# Editing a minibinder against a HicB family antitoxin

The target was the type II toxin-antitoxin system HicB family antitoxin from Tautonia sociabilis.

Target sequence: MSGAAELYWNERRVAFVEDVSCEDFPWAAGRLTAFSATSELREALEWLARMAEADELEDPPFDVTLLEGWRLQSADGREREVSPPLIDFEANTAKWR

Starting binder sequence: NSFFSEEEYKLREKEFSWLEDMIEEVKKNPKSSEKLEYLRKWLRKNGADAVIAFVEYLADKELRAGKKKLSRAEILKRAKEILKLIN

All structures and changes in binding described here were computed, not measured.

## Step 1: E56Y

Binder Glu56, in helix 3, formed a salt bridge with target Arg97. With E56Y in place, the binder was predicted to fall far behind the running best, the starting design. The variant could not be placed reliably on the target, possibly because tyrosine cannot replace the charge pairing.

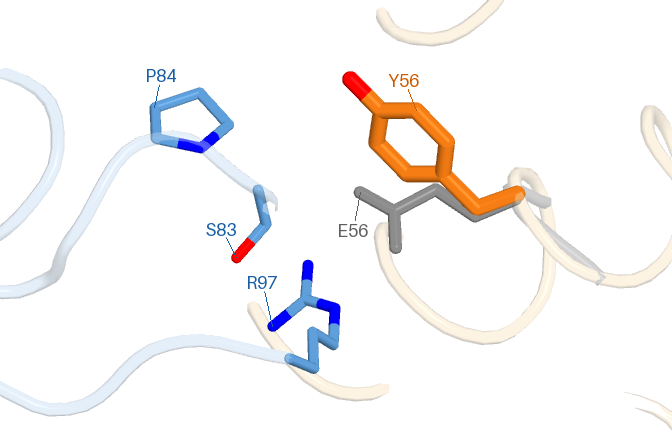
E56Y laid onto the earlier pose near target Ser83, Pro84 and Arg97, with the old side chain gray, the new one orange and target residues blue. The close-ups each come from a single predicted structure, whose polar contacts are dashed; the description keeps to bonds found in a majority of the models.

## Step 2: R12E

Binder Arg12, in helix 1, lay against target Phe25 and near the like charge of target Arg97. The modelled grip of the R12E variant neither tightened nor loosened, and the edit was not kept. Glutamate still touched Phe25, and the indifference to charge reversal suggested that repulsion mattered little here.

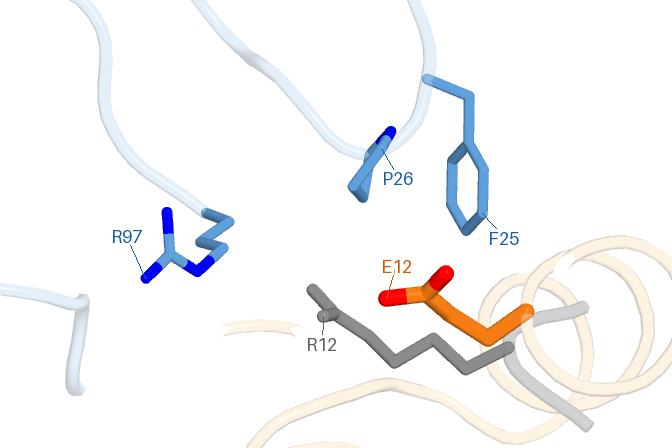
R12E with target Phe25, Pro26 and Arg97.

## Step 3: R12F

R12F replaced the same arginine beside target Phe25 and Arg97. Bearing this edit, the binder was predicted to bind far more strongly, and it became the running best. The ring contacted target Phe25 and Pro26, binder Glu8 gained a salt bridge with target Arg80, and binder Arg72 was no longer close to Arg97. An aromatic face probably suited this nonpolar loop better than either charged side chain.

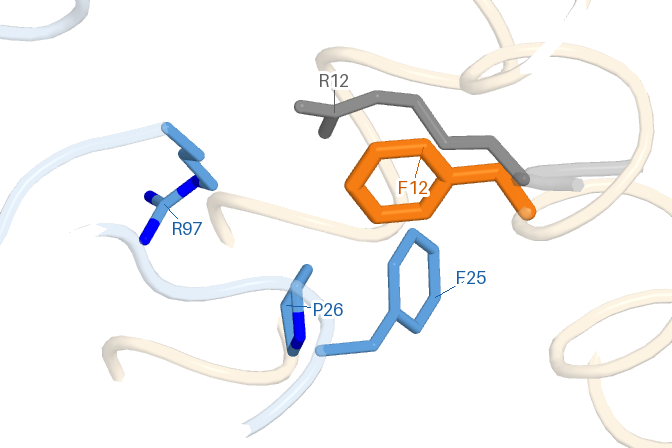
R12F with target Phe25, Pro26 and Arg97.

## Step 4: R72Y

Binder Arg72, in helix 4, touched target Leu67, Glu68 and Pro84, with a backbone hydrogen bond to Glu68. Edited by R72Y, the binder was expected to bind about as strongly as the running best, which stayed unchanged. Tyrosine reproduced those contacts, which apparently did not need a positive charge.

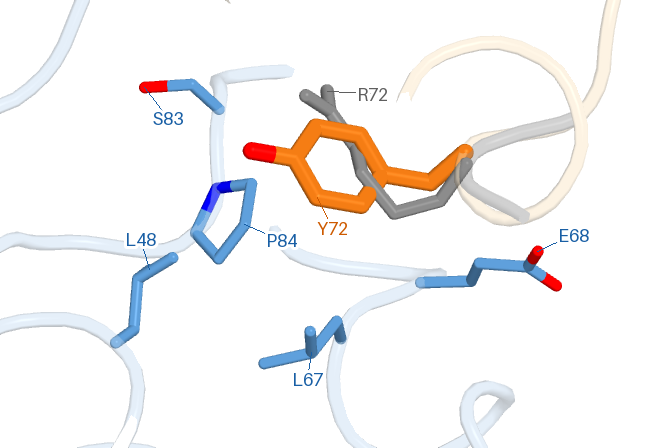
R72Y with target Leu48, Leu67, Glu68, Ser83 and Pro84.

## Step 5: D49E

Binder Asp49, in helix 3, contacted target Trp27 and Ala52, shared a backbone hydrogen bond with Ala52, and formed a salt bridge with target Arg97. With D49E in place, the binder roughly matched the running best in the predictions, and aspartate was retained. Glutamate preserved these interactions and reached target Leu86, while binder Arg72 again approached Arg97. Either acid seemed adequate.

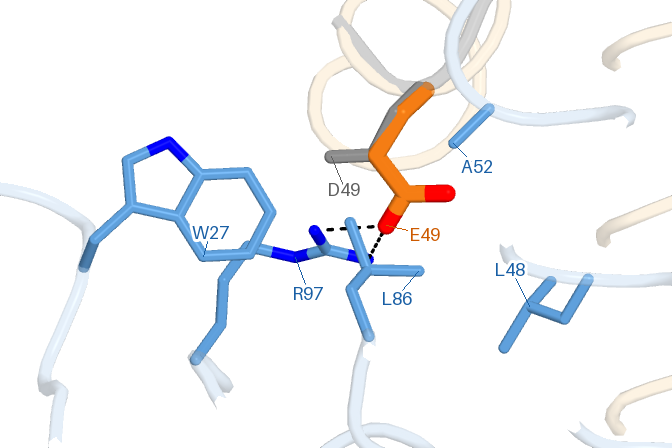
D49E with target Trp27, Leu48, Ala52, Leu86 and Arg97.

## Step 6: E56K and L83K

Binder Glu56 paired with target Arg97, while binder Leu83, in helix 4, rested against the target's Glu56 and Leu57. The computed grip of the variant with E56K and L83K loosened greatly, and no reliable bound arrangement emerged. Repulsion from Arg97 or the loss of a nonpolar partner for Leu57 could have been responsible, but the edits were not tested separately.

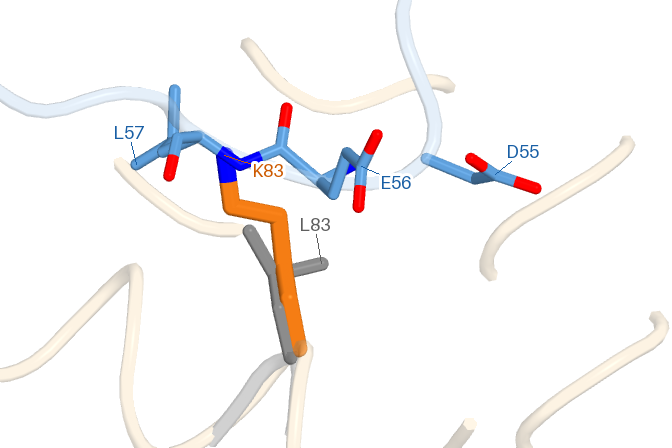
L83K laid onto the earlier pose near target Asp55, Glu56 and Leu57.

## Step 7: K80N

Binder Lys80, in helix 4, touched target Leu57 and formed a salt bridge with target Asp59. Bearing K80N, the binder was predicted to bind less strongly than the running best. Asparagine still touched Leu57, but the salt bridge vanished and binder Ile52 lost Leu57. Lysine's charge and reach probably mattered.

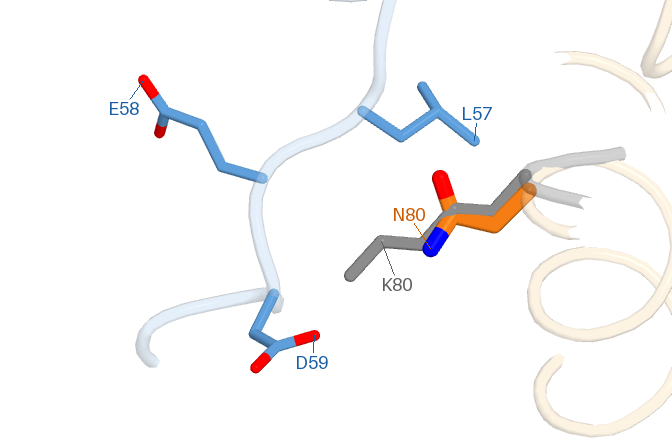
K80N with target Leu57, Glu58 and Asp59.

## Step 8: L76P

Binder Leu76, in helix 4, only grazed target Trp47, Leu57, Pro60, Val64 and Leu67. Once edited by L76P, the binder was expected to bind far less strongly. Proline contacted Leu67, and binder Arg72 lost its backbone hydrogen bond to target Glu68 as new contacts formed nearby. Proline lacks a backbone NH and likely disturbed the helix.

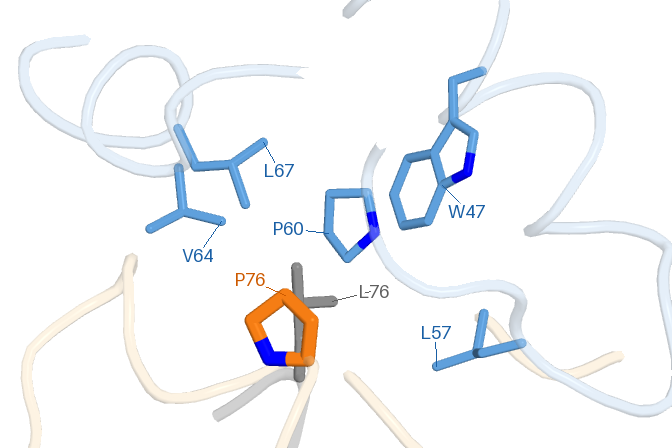
L76P with target Trp47, Leu57, Pro60, Val64 and Leu67.

## Step 9: A48P

Binder Ala48, in helix 3, shared backbone hydrogen bonds with target Ala52 and Ala54 and touched target Leu57. With A48P in place, the binder was predicted to underperform the running best by a wide margin. Proline touched Ala54 but lost the alanine's interactions, and binder Asp49 lost its backbone bond to Ala52. The ring probably blocked close backbone pairing.

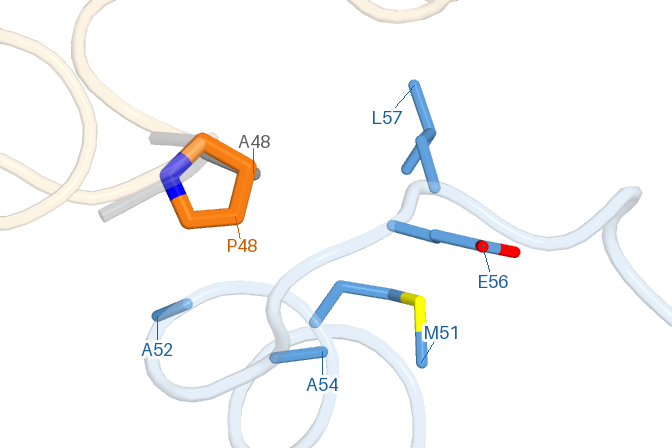
A48P with target Met51, Ala52, Ala54, Glu56 and Leu57.

## Step 10: F3R

Binder Phe3, in the N-terminal loop, only brushed target Arg80. The modelled grip of the F3R variant tightened, making it the running best, with R12F retained. Arginine lay against target Glu81 and Val82 and hydrogen-bonded to the backbones of target Glu81 and Arg97. These bonds plausibly outweighed its closeness to the positive Arg80.

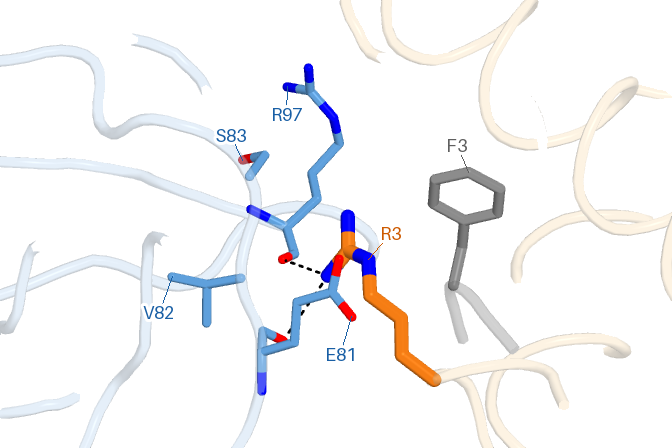
F3R with target Glu81, Val82, Ser83 and Arg97.

## Step 11: A48P

A48P was applied to the new running best, where binder Ala48 still bonded to target Ala52 and Ala54 and touched target Leu57. Bearing the proline, the binder was predicted to bind less strongly. It contacted target Ala54 and Glu56, but binder positions 48 and 49 again lost their backbone bonds, the likely cause.

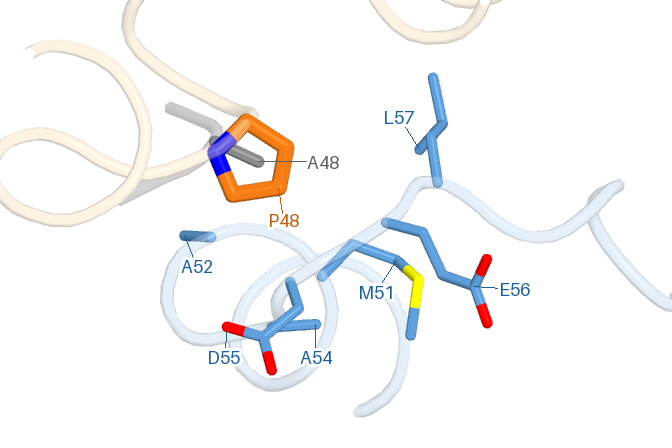
A48P with target Met51, Ala52, Ala54, Asp55, Glu56 and Leu57.

## Step 12: E15F

Binder Glu15, in helix 1, rested against target Pro26. Edited by E15F, the binder was expected to bind about as strongly, and the edit was dropped. The ring touched target Phe25 and Pro26, but binder Glu8 lost Phe25 and binder Phe4 lost target Arg97. Gains and losses may have cancelled.

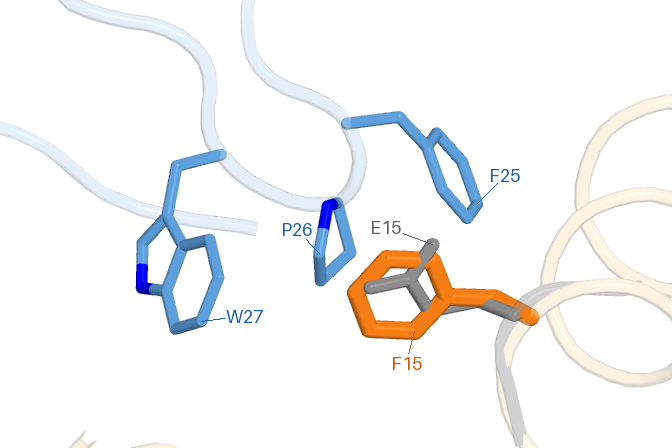
E15F with target Phe25, Pro26 and Trp27.

## Step 13: A79N

Binder Ala79, in helix 4, made marginal contact with target Leu57. With A79N in place, the binder fell far short of the running best in the predictions. Asparagine pressed against Leu57, binder Ala48 and Ile52 lost that leucine, and binder Ala73 lost target Val64. The larger, polar side chain probably crowded a nonpolar space.

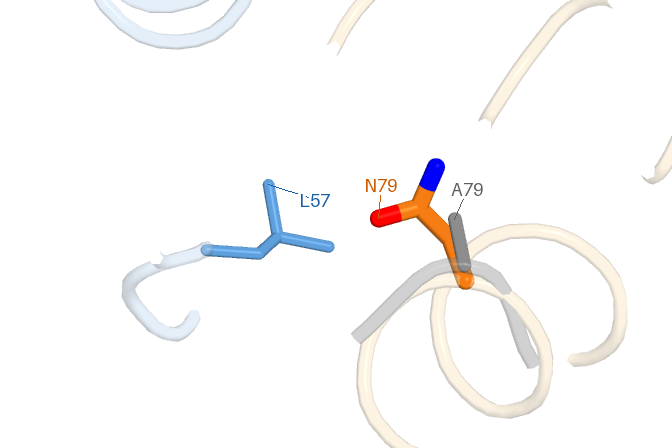
A79N with target Leu57.

## Step 14: I52F and R72Y

Binder Ile52, in helix 3, touched target Leu57, while binder Arg72 contacted target Leu67, Glu68 and Pro84 and lay near target Arg97. The computed grip of the variant with I52F and R72Y tightened, and both edits joined the running best.

Phenylalanine spanned target Met51, Ala52 and Leu57. Tyrosine kept the backbone bond to Glu68, touched target Ser83 and Pro84, and hydrogen-bonded to Arg97. Binder Asp49 gained a salt bridge with target Lys95 and binder Leu76 met target Trp47, although binder Ala48 lost its bond to target Ala54. Broader nonpolar contact and reduced repulsion may both have helped. R72Y alone had been neutral, but on an earlier design, so neither edit could take sole credit.

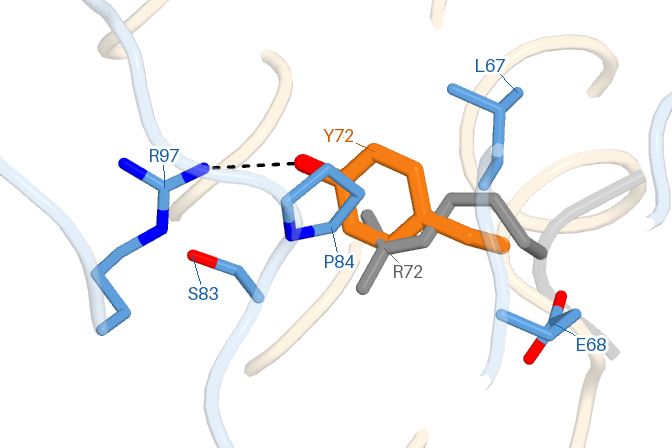
R72Y with target Leu67, Glu68, Ser83, Pro84 and Arg97.

## Step 15: F52K

Binder Phe52 covered target Met51, Ala52 and Leu57. Bearing F52K, the binder was predicted to bind less strongly than the running best. Lysine only skimmed target Leu48, Leu57 and Arg97, and binder Asp49 lost target Lys95. A flexible, charged side chain seemed a poor match for this nonpolar patch.

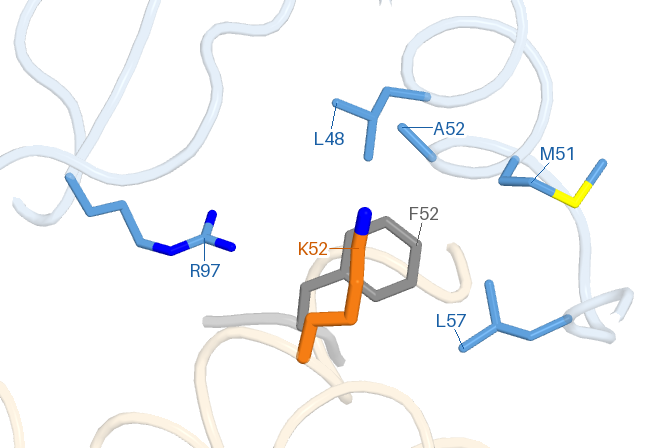
F52K with target Leu48, Met51, Ala52, Leu57 and Arg97.

## Step 16: K80V

Binder Lys80 still touched target Leu57 and paired with target Asp59. Edited by K80V, the binder was expected to bind less strongly. Valine, like asparagine, kept Leu57 but lost the salt bridge. Other contacts also shifted, but the shared loss pointed to the charge pair.

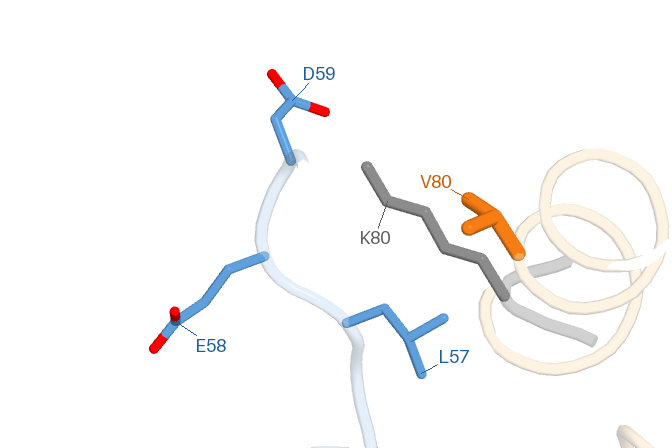
K80V with target Leu57, Glu58 and Asp59.

## Step 17: A53Q and E56T

In helix 3, binder Ala53 touched target Trp27 and Arg97, and binder Glu56 lay against Arg97 in a salt bridge. With A53Q and E56T in place, the binder was predicted to trail the running best by far. Glutamine touched Trp27 and hydrogen-bonded to Arg97, which threonine hardly reached. The binder shifted on the target, and its Arg3 lost target Glu81. Added bulk, lost charge or both may have been responsible.

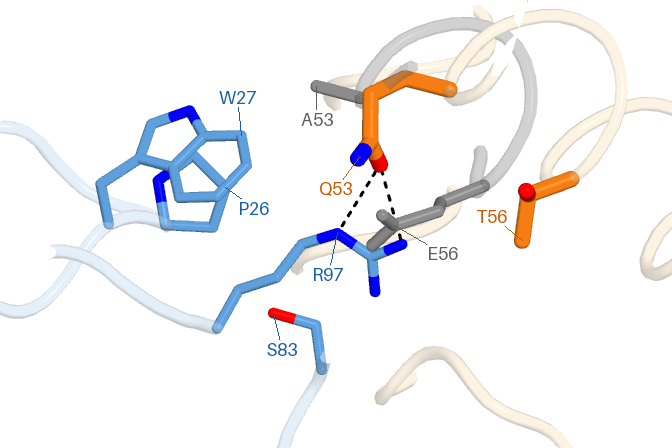
A53Q and E56T with target Pro26, Trp27, Ser83 and Arg97.

## Final design

The overall best came from step 14 and carried F3R, R12F, I52F and R72Y. It was predicted to bind far better than the starting design, with a confidently modelled interface.

Final binder sequence: NSRFSEEEYKLFEKEFSWLEDMIEEVKKNPKSSEKLEYLRKWLRKNGADAVFAFVEYLADKELRAGKKKLSYAEILKRAKEILKLIN

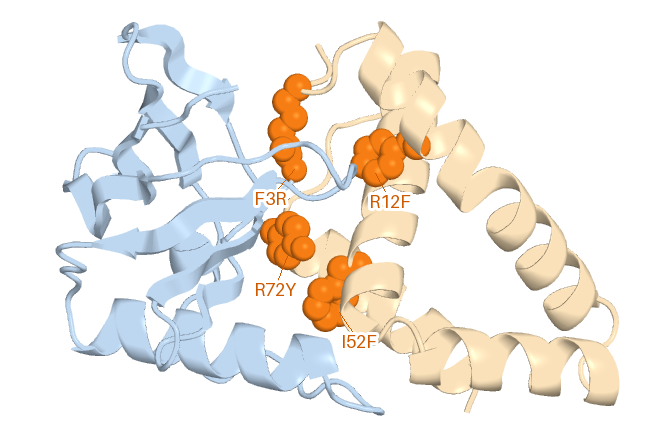
The final complex, with the target pale blue, the binder pale orange and side chains that differ from the start as orange spheres.

## What this target wants from a binder

The predictions favored an aromatic ring at binder position 12 against target Phe25 and Pro26, and arginine at binder position 3 reaching the target backbone. They also favored binder Phe52 and Tyr72 together, the first over target Met51, Ala52 and Leu57, the second beside target Ser83, Pro84 and Arg97. The best designs kept acids at binder positions 49 and 56 for target Arg97, and binder Lys80 for target Asp59.

In the binder, the predictions disfavored proline at helical positions 48 and 76, lysine at 52, asparagine in place of the small Ala79, and both neutral replacements of Lys80. Every variant lacking binder Glu56 was predicted to be far weaker, though only E56Y tested that position alone.